# Single-residue changes in a minibinder against a decarboxylase

The target was 2-oxo-4-hydroxy-4-carboxy-5-ureidoimidazoline decarboxylase from Microctonus.

Target sequence: MASRQLLTIEEVNALKVEDFELLFRNIIECCPEAAQEIGLKRPFNTIVEFEKSFHNYIDNLDDIAAKEILLKKHPQLTGKISEDKISEESQNEQKSAGINSLNEEYKHNLKNLNKEYEMKFAFPFVICVRENTITTIIKEIQRRLMNNRTIELNNAIDEVKKICSLRLNDLVL

Starting binder sequence: MDPEARAMVEEIRRLYRIVNEAYRRGESSPEIERALEEMYRLARRLYRRVPGNDPEADSLLEKSMLLVIFYEARVASQ

A model of the two together, with the target as the first chain:
Amino acid sequence: MASRQLLTIEEVNALKVEDFELLFRNIIECCPEAAQEIGLKRPFNTIVEFEKSFHNYIDNLDDIAAKEILLKKHPQLTGKISEDKISEESQNEQKSAGINSLNEEYKHNLKNLNKEYEMKFAFPFVICVRENTITTIIKEIQRRLMNNRTIELNNAIDEVKKICSLRLNDLVL
Amino acid sequence: MDPEARAMVEEIRRLYRIVNEAYRRGESSPEIERALEEMYRLARRLYRRVPGNDPEADSLLEKSMLLVIFYEARVASQ
């Protein structure tokens, strides 16, 4: 299909509970409980309201440990993709950025930076790859390595929100 | 993923290809409608068996459910 057909907000509101949970299970990466909770808040009047409900779910994780758990569910940007470990949404996003076709030098560099990042912060590097090139991703991980943990947690959560918004726009008008 | 879930994934994938091709061409028949219904039934069974965090299953379930919704919406508009 040349253009993707999208759900209207009325169609979202009319979904059976199980069907809603199935469709939106991975708007927040590997967090199907978000879709379960958000589905109970239907009806939504607009796509903006629906999108905000996902962002609010993330913000309402008041426990730093809960936010870190959410971040840990996101795959590393390693240049290698295991289909068994990475959602199709994450695979498509990395393919769009050209991460899976990198030469070995870039793959090695990216792997080392991811390792350094995770050693420092205890959660993986998360970035909205659709909004970035491989060059900017490498520069951004190097820049964000300089942050303290509190600042970097907030940056990582902001990137999760961007990812959620783009995934939602892939499904709903 | 266990072998029974794997078998459901393969059958859903097969049915998806059939129904999606027919949908793209604007075609319908009792045979396509049976395939659509079987795909939906298997998708719900697979979801109940492997709820969340299995990337292959999750992606296939999403595509299958969207196809069901759009196919039925087109029929309802006729």

All structures and binding outcomes described here were computed rather than measured.

## Step 1: N53->D

Variant N53->D, assessed against the target, showed a large loss in predicted affinity. In the starting design, which served as the baseline, binder N53 lay in a loop and rested against target C30. With aspartate there, the binder could not be placed reliably. The two side chains are similar in size, so the added negative charge was a plausible cause, although the lone cysteine contact did not explain so large an effect. The change was discarded.

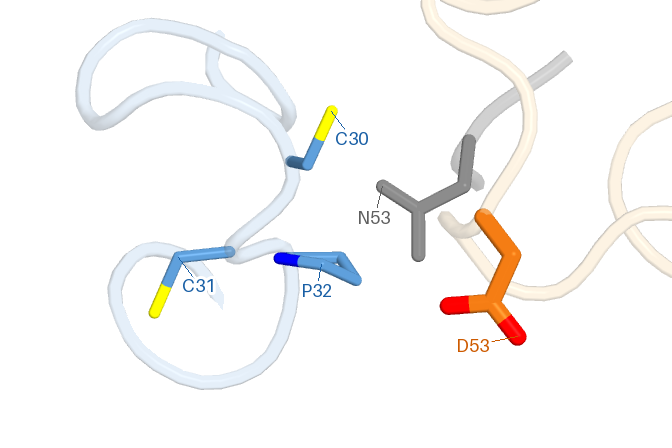
N53->D, with the old side chain in gray, the new one in orange, and target C30, C31 and P32 in blue. Each close-up shows one of several predicted models, with close polar atoms joined by dashes; the text goes by what most predictions agree on, which may be fewer bonds.

## Step 2: S59->N

As far as binding the target went, S59->N was predicted to be neutral. Binder S59, in helix 3, had touched target E88 and formed a hydrogen bond with it, whereas asparagine made no consistent target contact. That bond therefore appeared to contribute little, perhaps because water can satisfy such polar groups about equally well. The baseline kept serine.

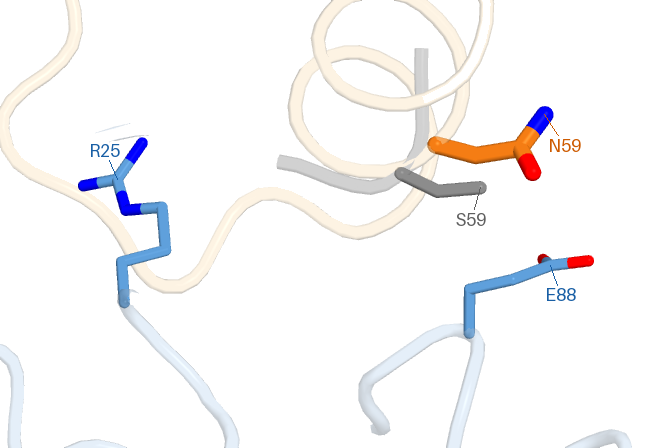
S59->N, shown with target R25 and E88.

## Step 3: L61->Q

With L61->Q in place, predicted affinity for the target worsened sharply. Binder L61, in helix 3, had lain against target L22, and the glutamine variant yielded no dependable binding geometry. Burying a polar amide against a leucine costs hydration without supplying a hydrogen-bond partner, which suggested that this position needed a nonpolar side chain. Leucine was retained.

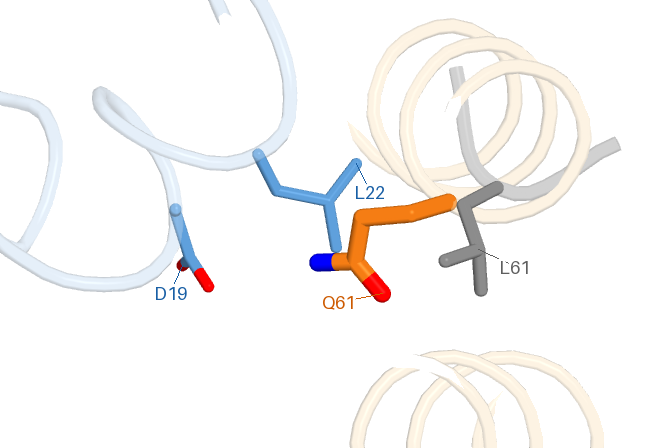
L61->Q near target D19 and L22, with the variant superimposed on the earlier design's pose.

## Step 4: M65->L

Variant M65->L gave a gain in predicted affinity. Binder M65, in helix 3, had contacted target D19, L22 and L23, and leucine kept D19 and L23. Elsewhere, binder R44 settled against target E18 and added a salt bridge to D19. The shorter, less flexible leucine may have preserved the hydrophobic fit while letting nearby groups seat more closely. This variant became the baseline.

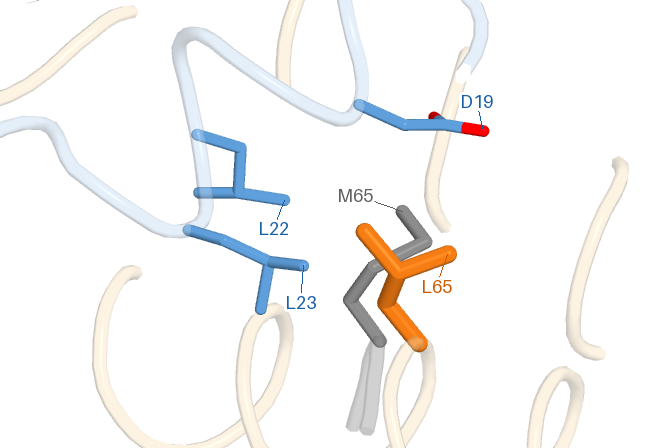
M65->L, shown with target D19, L22 and L23.

## Step 5: R44->D

For target binding, R44->D was predicted to be strongly detrimental. Binder R44, in helix 2, had formed salt bridges with target E18 and D19, despite lying near the positively charged target K16. Aspartate made no lasting target contact, and the binder adopted a different pose. Reversing the charge probably replaced attraction to the two acidic residues with repulsion. The change was rejected.

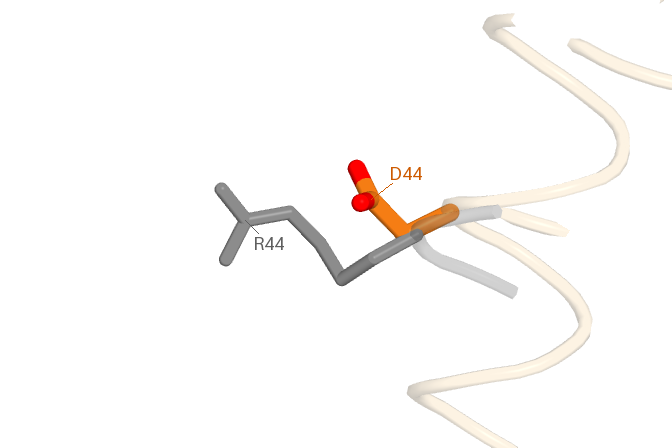
R44->D, with the old binder superimposed on the new pose and no target residue near enough to draw.

## Step 6: A43->I

After A43->I, predicted affinity for the target improved. Neither alanine nor isoleucine at this helix 2 position made regular contact with the target, but the binder moved. Binder Y47 gained contact with target R25, while binder D58 stopped resting against it and binder R44 lost its salt bridges to target E18 and D19. These contacts did not explain the gain, which may have come from altered packing within the binder. The change entered the baseline.

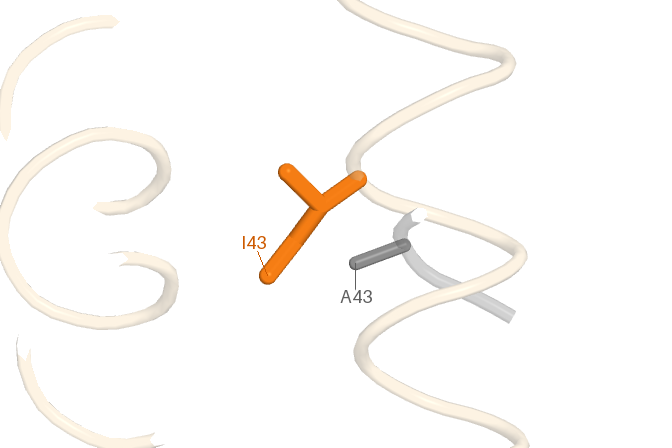
A43->I, with no target residue near enough to draw.

## Step 7: I69->T

Variant I69->T produced a large loss in predicted affinity. Binder I69, in helix 3, had sat against target L15, whereas threonine only grazed target L7 and L15. As the binder repositioned, its R44 regained a salt bridge to target E18 but approached K16, and its Y47 left target R25. Threonine keeps the branching of isoleucine but is smaller and carries a hydroxyl, so it probably covered the leucines poorly. Isoleucine stayed.

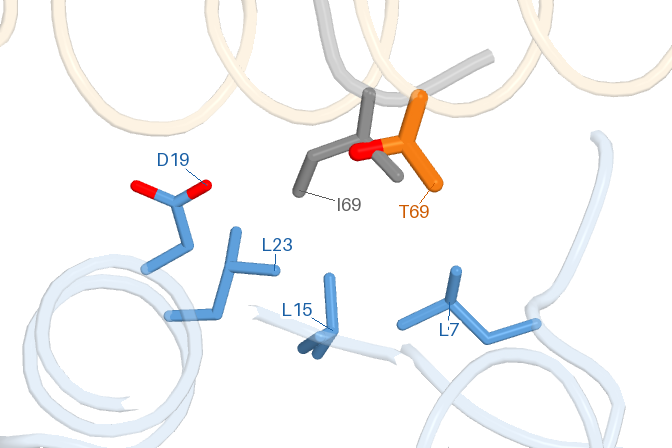
I69->T, shown with target L7, L15, D19 and L23.

## Step 8: L65->K

In terms of target binding, L65->K was computed to be highly detrimental. In the current baseline, binder L65 lay against target L22 and L23. With lysine, no reliable complex was obtained. Although target D19 was nearby as a possible partner, the cost of burying a charge against two leucines presumably dominated. Both methionine and leucine had been accommodated here, consistent with a nonpolar site. The change was dropped.

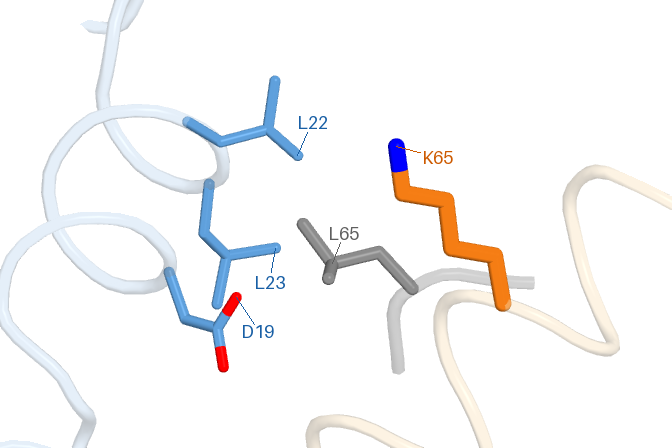
L65->K, shown with target D19, L22 and L23.

## Step 9: R48->V

With R48->V, predicted affinity for the target worsened. Binder R48, in the loop after helix 2, had formed a salt bridge with target E18. The short, uncharged valine had no persistent target contact, and the binder's placement changed somewhat. This bridge may have mattered particularly because binder R44 no longer paired with E18 in the baseline. Arginine was kept.

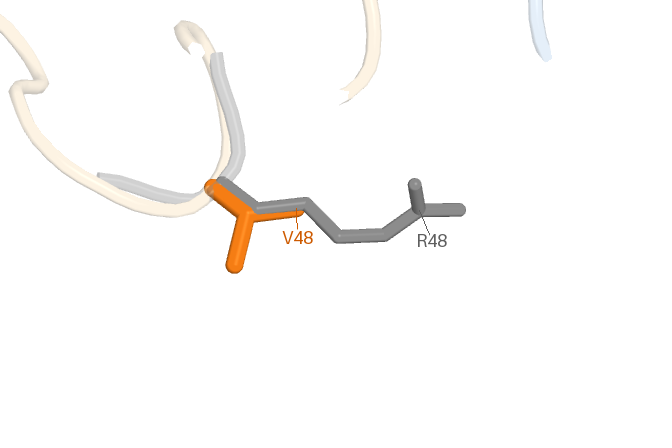
R48->V, with the old binder superimposed on the new pose and no target residue near enough to draw.

## Step 10: G52->S

Variant G52->S showed essentially no change in predicted affinity. Neither residue at this binder loop position engaged the target consistently. Glycine can adopt backbone conformations that other residues disfavor, but this loop appeared to accept a small side chain. The baseline was left as it was.

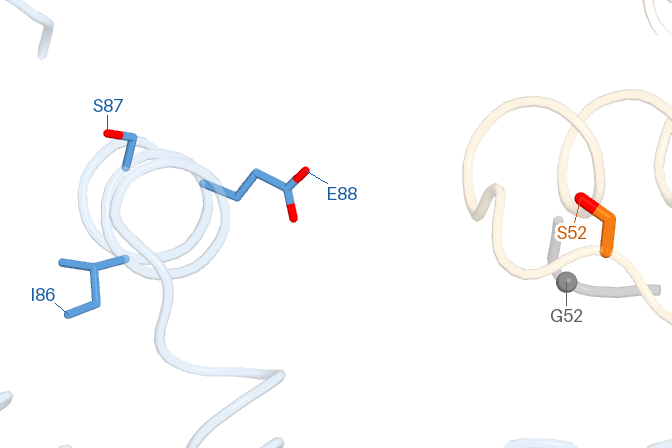
G52->S, shown with target I86, S87 and E88.

## Step 11: R44->I

As far as the target was concerned, R44->I was predicted to be neutral for binding. By this step, binder R44 simply leaned against target E18, and isoleucine did the same. Binder D58 also formed a salt bridge with target R25. Read alongside step 5, which used an earlier baseline, the result suggested that position 44 could do without a positive charge but was a poor place for a negative one. The change was not carried forward.

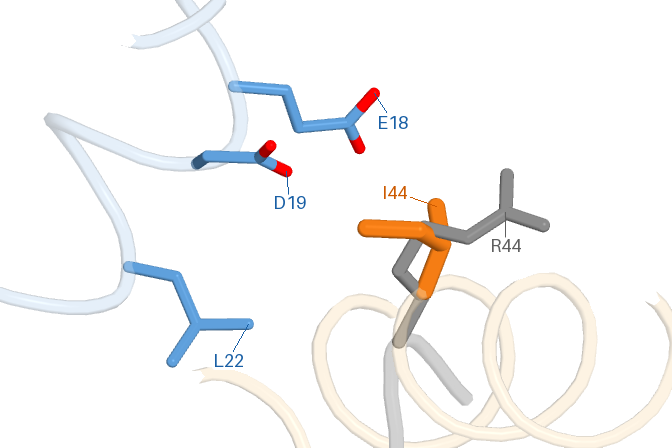
R44->I, shown with target E18, D19 and L22.

## Step 12: E62->Y

Following E62->Y, predicted affinity for the target worsened considerably. Binder E62, in helix 3, had touched target L171. Tyrosine kept that contact and also reached target R4 and L23, while binder I69 gained contact with target D19. The added contacts did not account for the loss. One possibility was that the rigid ring and its hydroxyl fitted awkwardly among these residues. Glutamate remained in the baseline.

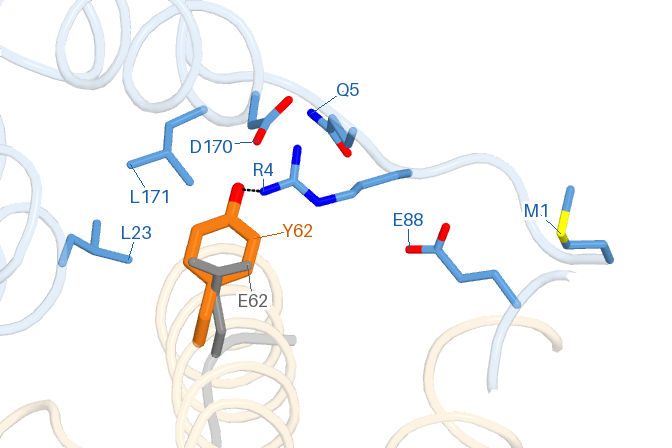
E62->Y, with nearby target residues including R4, L23, E88 and L171.

## Step 13: I69->A

Variant I69->A resulted in a large loss in predicted affinity. The isoleucine had contacted target L15, and the alanine variant could not be positioned on the target with confidence. Because alanine is nonpolar, this result and step 7 together suggested that side-chain bulk was needed here and that merely avoiding a polar group was insufficient. The change was discarded.

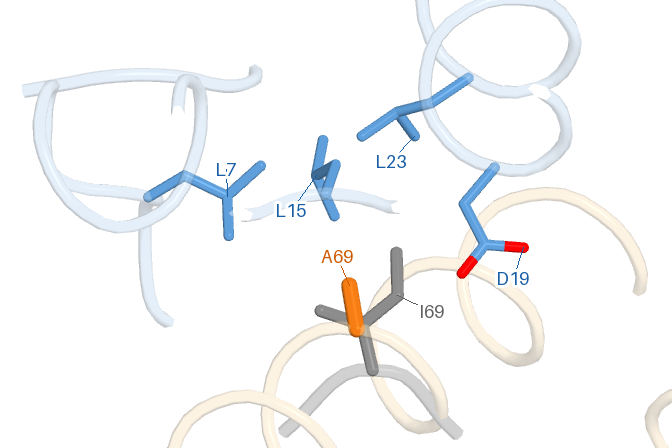
I69->A, shown with target L7, L15, D19 and L23.

## Step 14: F70->L

For binding to the target, F70->L was predicted to be beneficial. Binder F70, in helix 3, had lain along Q5, L6 and L7 of the target's N-terminal loop, and leucine contacted R4, Q5 and L7 instead. The binder shifted, and its Y23, in helix 1, came against target S3, with hydrogen bonds involving the backbone to both S3 and R4. Binder L66 lost contact with target L23. Removing the ring may have let the loop settle closer to Y23. This variant became the baseline.

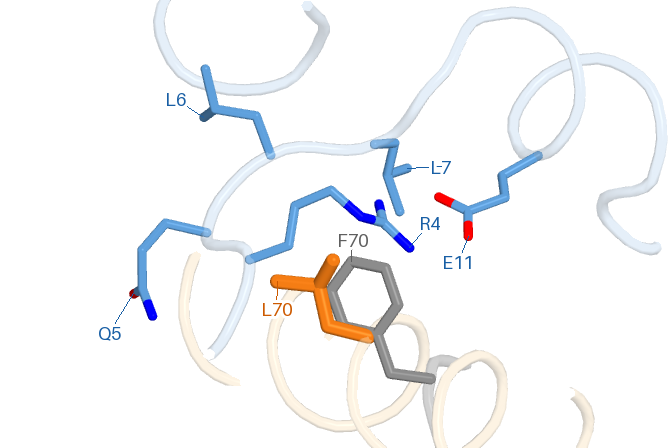
F70->L, shown with target R4, Q5, L6, L7 and E11.

## Step 15: S77->A

With S77->A, predicted affinity for the target was maintained. Binder position 77 lay at the far end of helix 3, where neither residue made sustained contact with the target. Alanine generally favors helices more than serine does, but any such benefit was not apparent so near the chain's end. Serine was kept.

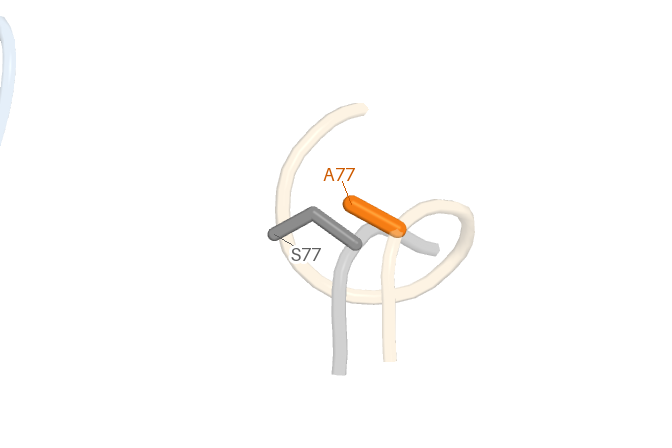
S77->A, with no target residue near enough to draw.

## Step 16: L70->V

Variant L70->V brought a large loss in predicted affinity. Binder L70 had contacted target R4, Q5 and L7, whereas valine only brushed L6 and L7. Binder Y23 lost its hydrogen bonds to target S3 and R4, and new contacts from binder L65 to target D19 and binder L66 to target Q5 did not compensate. Valine was probably too short to support the target's loop, making leucine the best fit of the three residues examined. The change was rejected.

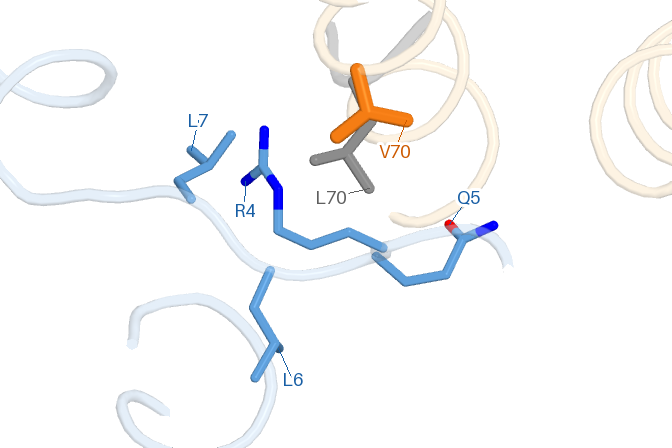
L70->V, shown with target R4, Q5, L6 and L7.

## Step 17: E62->R

As far as binding the target went, E62->R was computed to be beneficial. Glutamate had contacted target L171. Arginine instead lay across target L22 and L23 and formed a salt bridge with E89, although it came near the like-charged R25. Binder Y47 and P55 gained contacts with target E18 and D84, respectively, while binder L65 left target L23 and binder R44 approached target K16. Unlike tyrosine, arginine offered a flexible aliphatic stem and a positive tip, which likely suited this mixed nonpolar and acidic surface. The change entered the baseline.

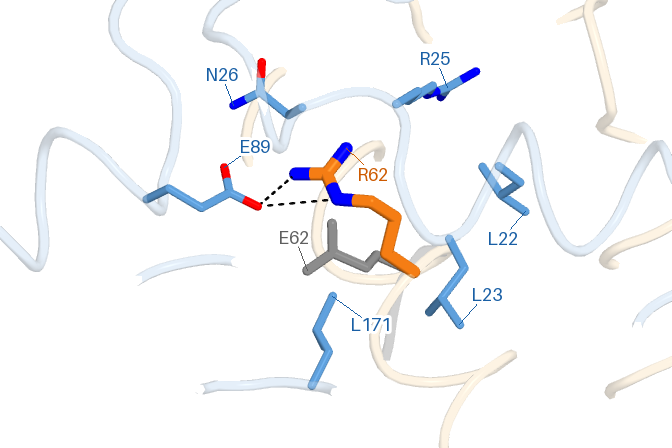
E62->R, shown with target L22, L23, R25, N26, E89 and L171.

## Step 18: R62->F

After R62->F, predicted affinity for the target worsened. Phenylalanine contacted target L23, R25 and L171, but gave up the arginine's contact with L22 and its salt bridge to E89. Binder L66 regained target L23, while binder Y23 no longer rested against target R4 and binder R74 lost a hydrogen bond to target S3. As with tyrosine, an aromatic ring seemed a poor match for this site, which may have needed flexibility and positive charge. Arginine was retained.

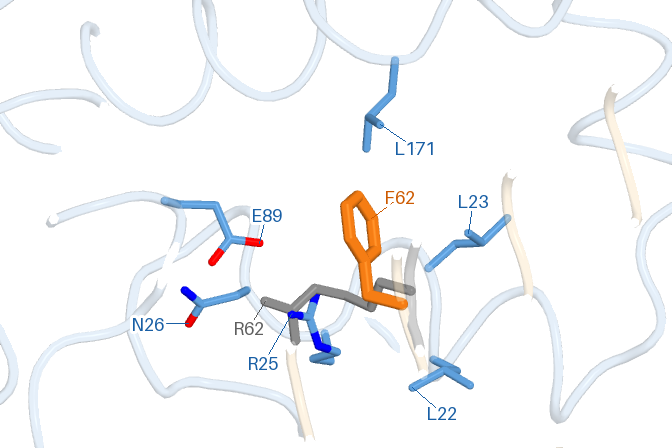
R62->F, shown with target L22, L23, R25, N26, E89 and L171.

## Resulting design

The best design overall came from step 17 and carried A43->I/E62->R/M65->L/F70->L. It was predicted to bind far better than the starting design, and its interface was modelled with confidence.

Final binder sequence: MDPEARAMVEEIRRLYRIVNEAYRRGESSPEIERALEEMYRLIRRLYRRVPGNDPEADSLLRKSLLLVILYEARVASQ

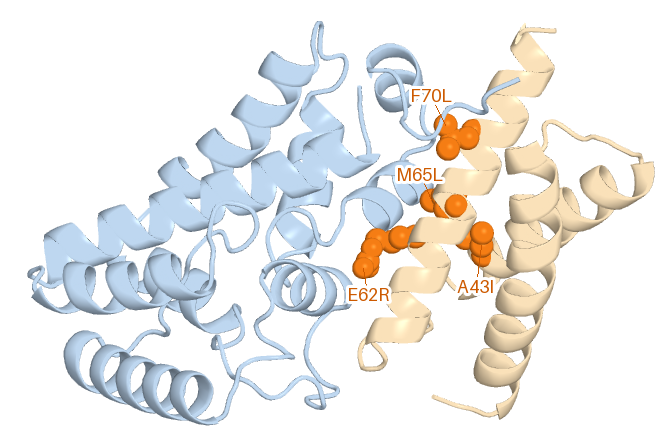
The final complex, with the target in pale blue, the binder in pale orange and the side chains that differ from the start as orange spheres.

## What the predictions favored

The predictions favored a nonpolar face on binder helix 3, set against the target's leucines. Binder L61 and L65 covered target L22, binder I69 covered target L7 and L15, and binder L70 met the target's N-terminal loop from R4 to L7. Leucine or isoleucine suited these sites. A polar residue at 61, a charge at 65, and smaller residues at 69 or 70 all caused large predicted losses, while leucine outperformed methionine at 65 and phenylalanine at 70.

Around this core, arginine was preferred at binder position 62, where it spanned target L22 and L23 and paired with E89. Aromatic residues there fared poorly. Arginine was also preferred to valine at 48, near the target's acidic E18, and aspartate was strongly disfavored at 44 and 53. Isoleucine at 43 helped without touching the target directly.

Binder Y23, Y40, Y47, P55, D58, L66 and R74 also contacted the target in the final model, but were never varied. The predictions tolerated isoleucine at 44, serine at 52, asparagine at 59 and alanine at 77. Overall, they favored well-sized aliphatic side chains against the target's leucines, with positive charge placed where it could reach the surrounding glutamates.